# Tuning an antibody Fv against an anti-anti-sigma factor

The target, an anti-anti-sigma factor from Actinoplanes friuliensis (possibly a single domain of it): MVRVTVSGDVDAGTAPMLDRALQQALDQGQDRLEIDLAGVTHFSCAGLVVLVQTAERCRGDFVVVRTAAAVRRLLRVLDPPPLPSASSEGVTAELRF

The starting antibody Fv: VH: QVQLVQSGAEVKKPGSSVKVSCKASGGISFFPDISWVRQAPGQGLEWMGWIFPKLSRTNYAQKFQGRVIITADESSNTAYMELNSLKSEDTAVYYCAKAEFDDDEDDDEYLSVWFDIWGQGTMVTVSS VL: DIVLTQTPLSLPVSLGDQASISCRSSQSLLDEDGSYDLHWYLQKPGQSPKLLIYKASNRHSGVPDRFSGSGSGTDFTLKISRVEAEDLGVYFCSQDRQLYPATFGAGTKLELK

Computed backbone of the complex, before any changes:
Amino acid sequence: MVRVTVSGDVDAGTAPMLDRALQQALDQGQDRLEIDLAGVTHFSCAGLVVLVQTAERCRGDFVVVRTAAAVRRLLRVLDPPPLPSASSEGVTAELRF
Amino acid sequence: QVQLVQSGAEVKKPGSSVKVSCKASGGISFFPDISWVRQAPGQGLEWMGWIFPKLSRTNYAQKFQGRVIITADESSNTAYMELNSLKSEDTAVYYCAKAEFDDDEDDDEYLSVWFDIWGQGTMVTVSS
Amino acid sequence: DIVLTQTPLSLPVSLGDQASISCRSSQSLLDEDGSYDLHWYLQKPGQSPKLLIYKASNRHSGVPDRFSGSGSGTDFTLKISRVEAEDLGVYFCSQDRQLYPATFGAGTKLELK
């Protein structure tokens, strides 16, 4: 399992950095990628596109394990399944914006 | 000049389908999304659904789920709304609408369901 | 779905009058960021709706300052300080608190006495 922790603003200027970090996490070849968005202060449609594109490339489980107020509204677009109980086991990558 | 231009009025029989087009001009795009809203004569507005072309995703109001299909063709900058199994209560003006996010701070792609750009409307009349 | 109830449904005025239109929501429209997800539109006869106020109190670009929005929670008000002829038409409130579905009030017709 790999966990990516995101903090700060995700907008058109920072979404490419998020994309690169998520691609690096996918390249580790783990069976589960966990995304922690609790530290996000702003989240645009550019960030949402990155999440969806990453989920499409992920061969294993792709799970958003925590959200922030800035993110929860936009996630309605994805009609997401219920989040599983979060666990911080395995490899974690942290991004700050 | 930014505009949403819709196809012309249509008269349909109950049980048939209608497909309304909405073309963006003047440099506007359907990023992140475009919505469809209808208004029955003398009544209020109803949000029907939207499409996010870059996500290949749609969300529909439950009332229209199963009868409405919203699509977009990014190469022609045109969105479409198809409503199937038409009934007389589907007689309405149909609008496409979007937010263009005209603020000066940060031009991020906002996601809102309130609209500052509307098509001219397409009257669809369902009668026998 | 969140229900919006507008009152009055018809508001006869003389030009120069102050007008006040109420919108009540079936549940709170307070968002997690402290804003209110309530918006106001004007639809003039034969025209598409036009956005006047977003997030309860913010005037959209080009909207005259005689229009003001206020309210909190479930109760919201649109005021016009001095009604002009171009203000006549039907006013709608709308909400997007849960993003979708957006819902609208039934409208308030502002018309001459």

The site was largely helical. A nonpolar stretch of the target, including Cys45, Leu48, Val49, Val52, Leu74 and Val77, lay mostly against the heavy chain. The target's Arg72, Arg73 and Arg76 faced the light chain, while its Asp11 sat near CDR-H3.

Residues are numbered sequentially along each chain, without an antibody numbering scheme. All structures and binding outcomes here came from computational prediction, not measurement. Each step altered the current lead, initially the starting design.

## Step 1: heavy-chain F31L and D108N

Given heavy-chain F31L and D108N, the variant was expected to bind about as well as the current lead, which stayed in place. Phe31 had only grazed the target's Cys45 and Val49, while Asp108 had rested against its Ser44 and like-charged Asp11. Neither replacement made a lasting contact, so any relief from repulsion may have been offset by lost packing.

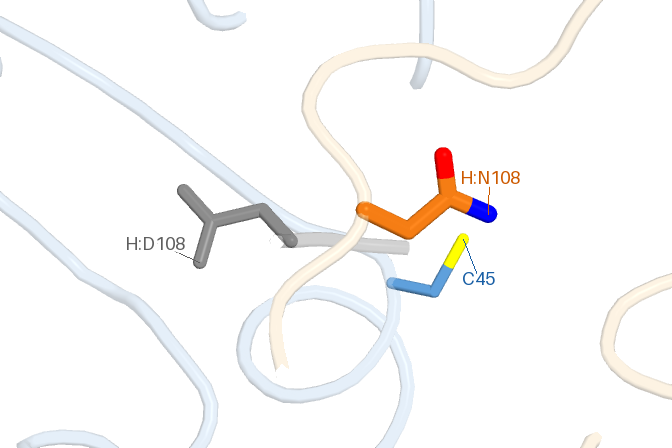
Heavy-chain D108N near target Cys45, with the old binder laid onto the new pose; the old side chain is gray, the new one orange and target residues blue. Each close-up shows one of several predicted models, with close polar atoms joined by dashes; the text follows the consensus of the predictions, so the two can differ.

## Step 2: heavy-chain N59D and light-chain E32R

The variant with heavy-chain N59D and light-chain E32R was predicted to bind far less tightly than the current lead. No reliable pose emerged. Asn59 had hydrogen-bonded to the backbone of target Val77, and Glu32 had formed a salt bridge with target Arg72. Aspartate cannot donate a hydrogen bond as asparagine does, and arginine would face a like charge, so either change could have hurt.

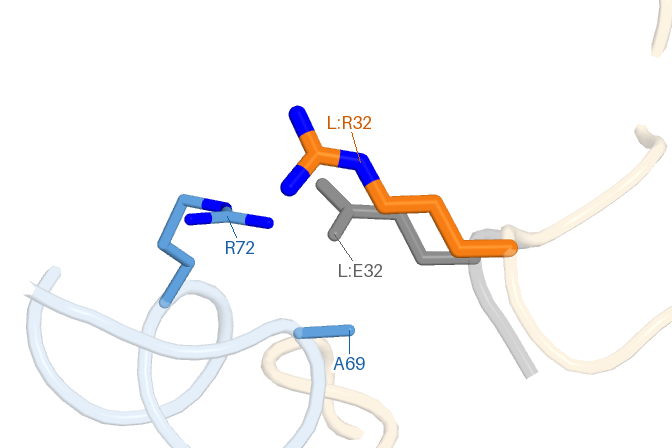
Light-chain E32R beside target Ala69 and Arg72, with the variant laid onto the earlier pose.

## Step 3: light-chain D96H and Y100Q

After light-chain D96H and Y100Q, the complex was predicted to hold about as well as before, and the lead was kept. Asp96 had paired with target Arg73, and Tyr100 had hydrogen-bonded to target Arg76. Both positions let go, but the pose shifted and heavy-chain Phe31, Phe52 and Lys54 settled against target Val49, perhaps compensating.

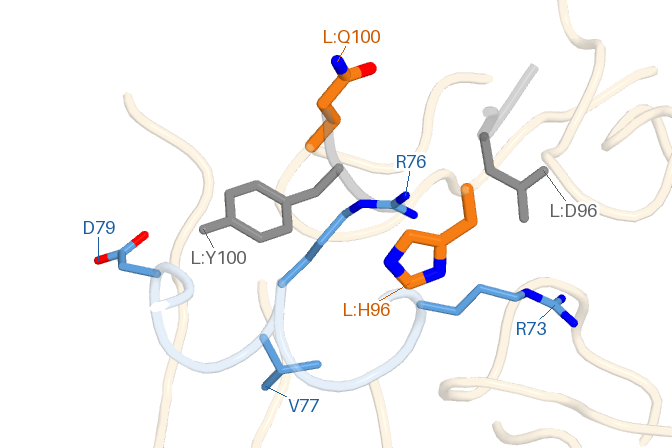
Light-chain Y100Q and D96H with target Arg73, Arg76, Val77 and Asp79.

## Step 4: heavy-chain L55H and N59T

With heavy-chain L55H and N59T, predicted binding came out far weaker than for the current lead. Leu55 had nestled against the target's Leu48, Val49 and Val52, a greasy patch probably ill suited to polar histidine. The shorter threonine may also have missed Asn59's hydrogen bond. Without a trustworthy pose, neither explanation could be checked.

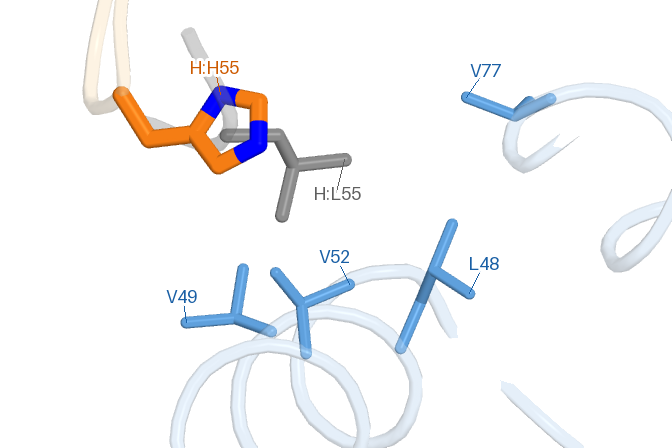
Heavy-chain L55H among target Leu48, Val49, Val52 and Val77, with the variant laid onto the earlier pose.

## Step 5: heavy-chain L55I and L111Y

The heavy-chain L55I and L111Y changes enhanced predicted affinity, and this variant became the current lead. Ile55 gave up target Leu48 but stayed on Val49 and Val52. Tyr111 kept leucine's contacts with target Cys45 and Leu74, reached Val77 as well, and added a backbone hydrogen bond to Arg73.

Heavy-chain Phe31, Trp50 and Phe52 also gained packing, although Asn59 lost its hydrogen bond. Fuller coverage of the nonpolar surface plausibly explained the gain, but neither change was tested alone.

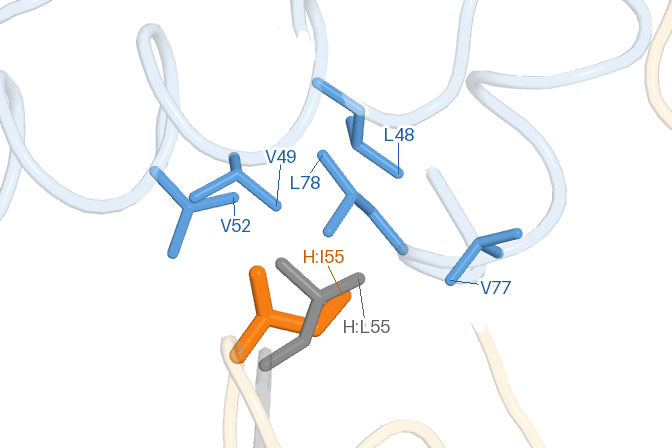
Heavy-chain L55I with target Leu48, Val49, Val52, Val77 and Leu78.

## Step 6: heavy-chain K54P and Y110R

For heavy-chain K54P and Y110R, predicted binding was lower than for the current lead. Lys54 had leaned on target Val49, which proline hardly reached, and heavy-chain Phe31 and Phe52 lost that valine too. Arg110 lay against target Arg73 as tyrosine had, but brought a like charge. Thinner packing and repulsion may both have contributed.

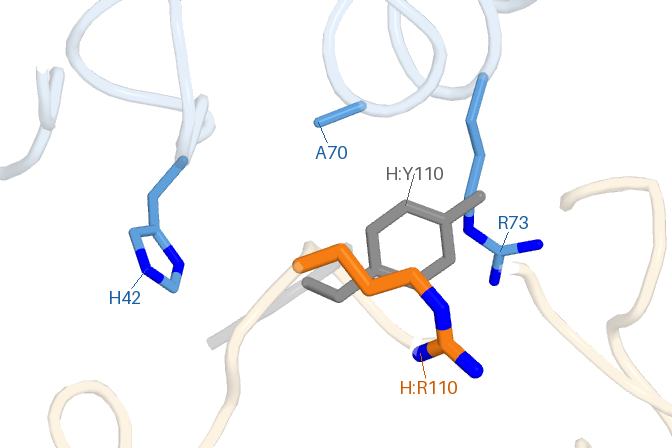
Heavy-chain Y110R near target His42, Ala70 and Arg73.

## Step 7: heavy-chain D108M and Y111M

Given heavy-chain D108M and Y111M, the variant was expected to roughly match the current lead, and did not replace it. Position 108 only skimmed the target with either residue. Met111 reproduced tyrosine's packing on target Cys45, Leu74 and Val77 and its backbone bond to Arg73, suggesting that a long nonpolar side chain could stand in for the ring.

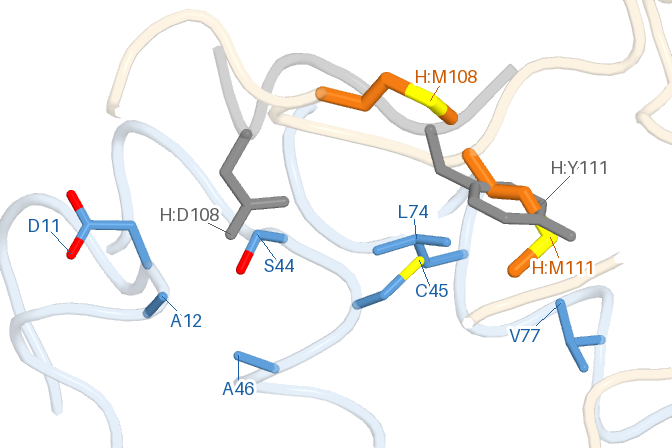
Heavy-chain Y111M and D108M with target Asp11, Ser44, Cys45, Leu74 and Val77.

## Step 8: light-chain D31M and Y100L

The light-chain D31M and Y100L variant was predicted to bind far less tightly than the current lead. It found no dependable pose. Methionine could not replace Asp31's salt bridge with target Arg73, and leucine lacked the hydroxyl of Tyr100, which had bonded to the backbone of target Arg76. Because Tyr100 had been replaceable in step 3, the lost charge was the likelier cause.

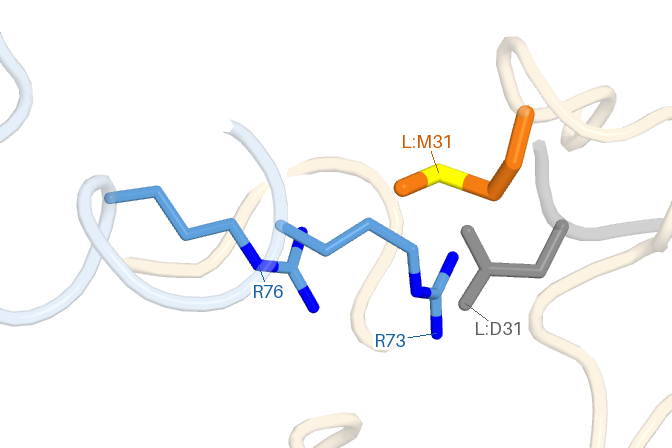
Light-chain D31M beside target Arg73 and Arg76.

## Step 9: heavy-chain F52H and Y111I

Owing to heavy-chain F52H and Y111I, the modelled complex weakened sharply, leaving no credible pose. Phe52 had spanned the target's Cys45, Leu48, Val49 and Val77, with Tyr111 covering the adjoining surface. Histidine is smaller and more polar than phenylalanine, and isoleucine branches close to the backbone, so either might have disrupted this central packing.

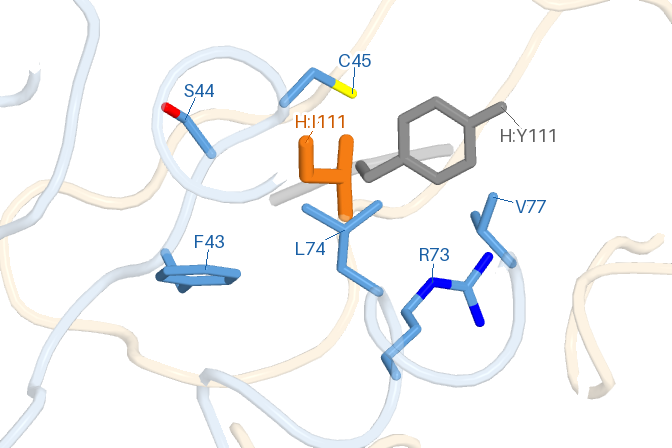
Heavy-chain Y111I near target Cys45, Arg73, Leu74 and Val77, with the variant laid onto the earlier pose.

## Step 10: heavy-chain F101Y and light-chain L99H

With heavy-chain F101Y and light-chain L99H, predicted binding came out stronger, making this the current lead. Phe101 had made no stable contact, whereas Tyr101 packed against target Cys45 and hydrogen-bonded to its backbone. Leu99 had simply rested on target Arg73 and Arg76. His99 bonded to the Arg73 backbone while touching Arg76 and Val77.

Both new rings thus combined packing with a polar link to the target's main chain. That apparently outweighed the loss of light-chain Asp96's salt bridge to target Arg73.

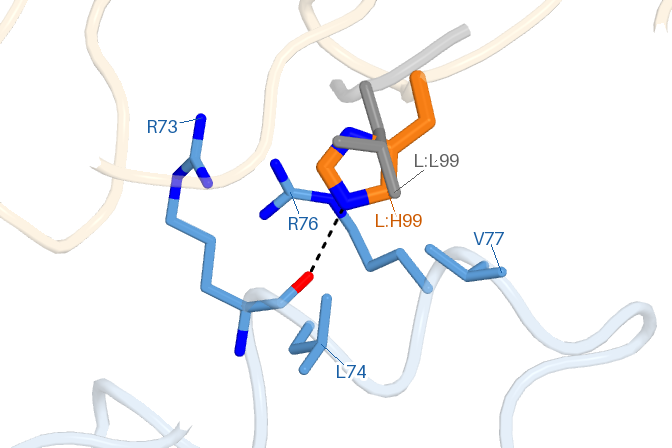
Light-chain L99H with target Arg73, Leu74, Arg76 and Val77.

## Step 11: heavy-chain K54P and Y110N

The heavy-chain K54P and Y110N changes greatly reduced predicted affinity relative to the current lead. Proline lost Lys54's backbone hydrogen bond to target Gln53 and most of its contact with Val49, which heavy-chain Phe52 and Ile55 also released. Tyr110 had only brushed target Arg73, and asparagine held nothing. The echo of step 6 suggested that proline unsettled CDR-H2.

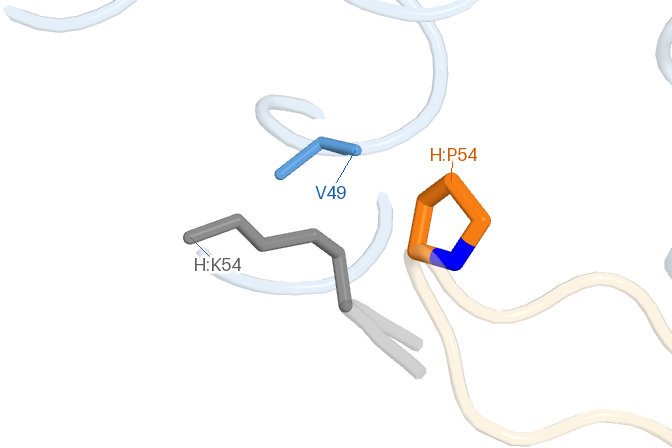
Heavy-chain K54P beside target Val49.

## Step 12: heavy-chain I55L and Y111K

For heavy-chain I55L and Y111K, predicted binding was much lower than for the current lead. Leu55 recovered its original packing on target Leu48, Val49 and Val52, but Lys111 kept none of tyrosine's contacts. Heavy-chain Asp103 also lost contacts with target Asp11 and Ala12. A positive charge facing nonpolar surface, close to target Arg73, was the more probable problem.

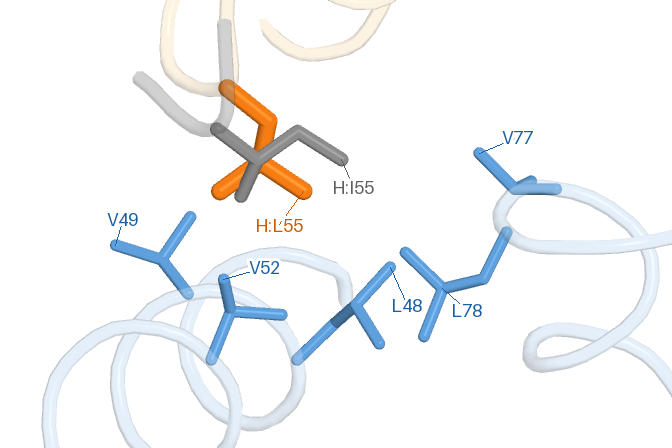
Heavy-chain I55L with target Leu48, Val49, Val52, Val77 and Leu78.

## Step 13: heavy-chain F31P and Y101F

Given heavy-chain F31P and Y101F, the variant was expected to fall far short of the current lead. Pro31 lost phenylalanine's contact with target Cys45. Phe101 packed on target Cys45 and Leu74 but had no hydroxyl for the backbone bond. The pose moved, and heavy-chain Asp103 lost hydrogen bonds to target Ala12 and Ser44. The hydroxyl may have anchored CDR-H3, though the proline could also have been responsible.

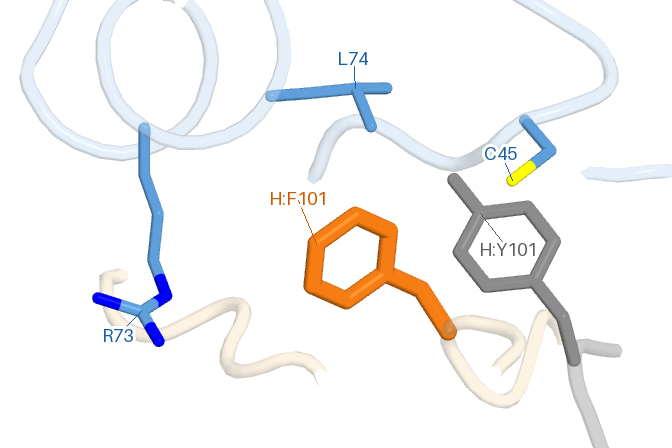
Heavy-chain Y101F near target Cys45, Arg73 and Leu74, with the old binder laid onto the new pose.

## Step 14: heavy-chain D103S and Y110A

The heavy-chain D103S and Y110A variant was predicted to bind far less tightly than the current lead. Asp103 had hydrogen-bonded to target Ser44 and the backbones of Ala12 and Ala46. Neither Ser103 nor Ala110 held the target, and heavy-chain Tyr101 came away from target Cys45. Since Tyr110 had made little contact, losing the carboxylate probably mattered more.

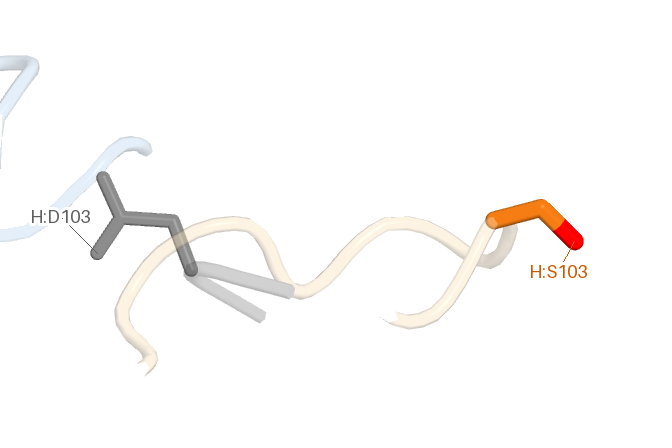
Heavy-chain D103S, with the old binder laid onto the new pose and no target residue close enough to draw.

## Step 15: heavy-chain D103Q and D106E

Owing to heavy-chain D103Q and D106E, the modelled complex weakened relative to the current lead. Position 106 had no stable contact before or after. Gln103, longer and uncharged, merely grazed target Ala12, and heavy-chain Tyr101 again lost target Cys45 as the pose shifted. Aspartate's compact, charged group seemed better suited to those backbone hydrogen bonds.

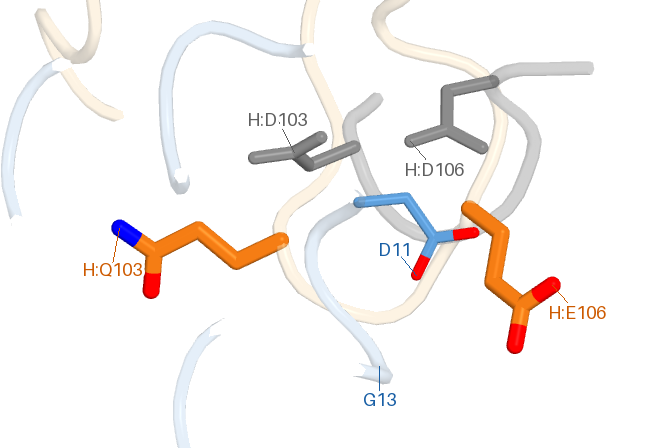
Heavy-chain D103Q and D106E near target Asp11 and Gly13, with the old binder laid onto the new pose.

## Step 16: heavy-chain I55N and Y110F

With heavy-chain I55N and Y110F, predicted binding came out far weaker than for the current lead, and no convincing pose remained. Y110F removed only a hydroxyl from a marginal contact. I55N put an amide where isoleucine had covered target Val49 and Val52, so, as in step 4, polarity at this position was the natural suspect.

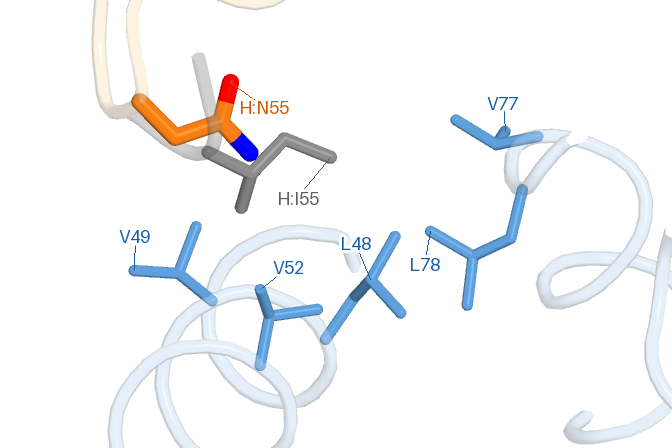
Heavy-chain I55N among target Leu48, Val49, Val52, Val77 and Leu78, with the variant laid onto the earlier pose.

## Step 17: heavy-chain D104N and Y110H

The heavy-chain D104N and Y110H changes were about neutral for predicted affinity, so the current lead stood. Asp104 had made no stable contact, and asparagine only skimmed target residues Asp11 to Gly13. His110 packed against target Arg73 and hydrogen-bonded to it, but heavy-chain Tyr111 lost its own bond to that arginine, possibly an even trade.

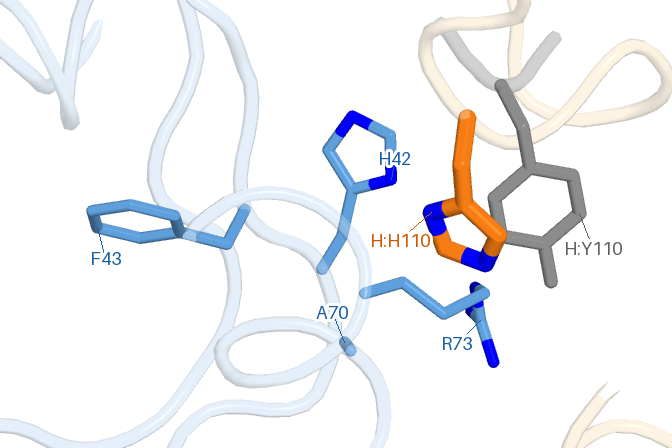
Heavy-chain Y110H with target His42, Phe43, Ala70 and Arg73.

## The best design and what this target wants

The best design came from step 10 and carried heavy-chain L55I, F101Y and L111Y with light-chain L99H: VH: QVQLVQSGAEVKKPGSSVKVSCKASGGISFFPDISWVRQAPGQGLEWMGWIFPKISRTNYAQKFQGRVIITADESSNTAYMELNSLKSEDTAVYYCAKAEYDDDEDDDEYYSVWFDIWGQGTMVTVSS VL: DIVLTQTPLSLPVSLGDQASISCRSSQSLLDEDGSYDLHWYLQKPGQSPKLLIYKASNRHSGVPDRFSGSGSGTDFTLKISRVEAEDLGVYFCSQDRQHYPATFGAGTKLELK

It was predicted to bind far better than the starting design, with moderate confidence in the modelled interface.

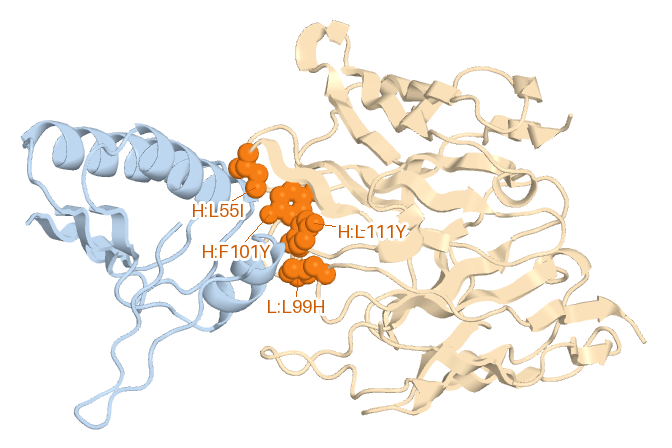
The final complex, with the target pale blue, the binder pale orange and side chains that differ from the start as orange spheres.

Because changes came in pairs, lessons about single positions remain inferences. The predictions favored a nonpolar heavy-chain core over the target's Cys45, Val49, Val52, Leu74 and Val77: phenylalanine at 52, isoleucine or leucine at 55, and tyrosine or methionine at 111.

Around that core, they favored side chains that hydrogen-bond to the target's backbone, namely heavy-chain Tyr101 and Asp103 and light-chain His99. They also favored keeping light-chain Asp31 opposite the target's Arg73 and Arg76. Heavy-chain positions 104 and 108 looked more forgiving.

The predictions argued against polar or charged replacements in the core, proline at heavy-chain 31 or 54, replacing heavy-chain Asp103, and new positive charges facing the target's arginines.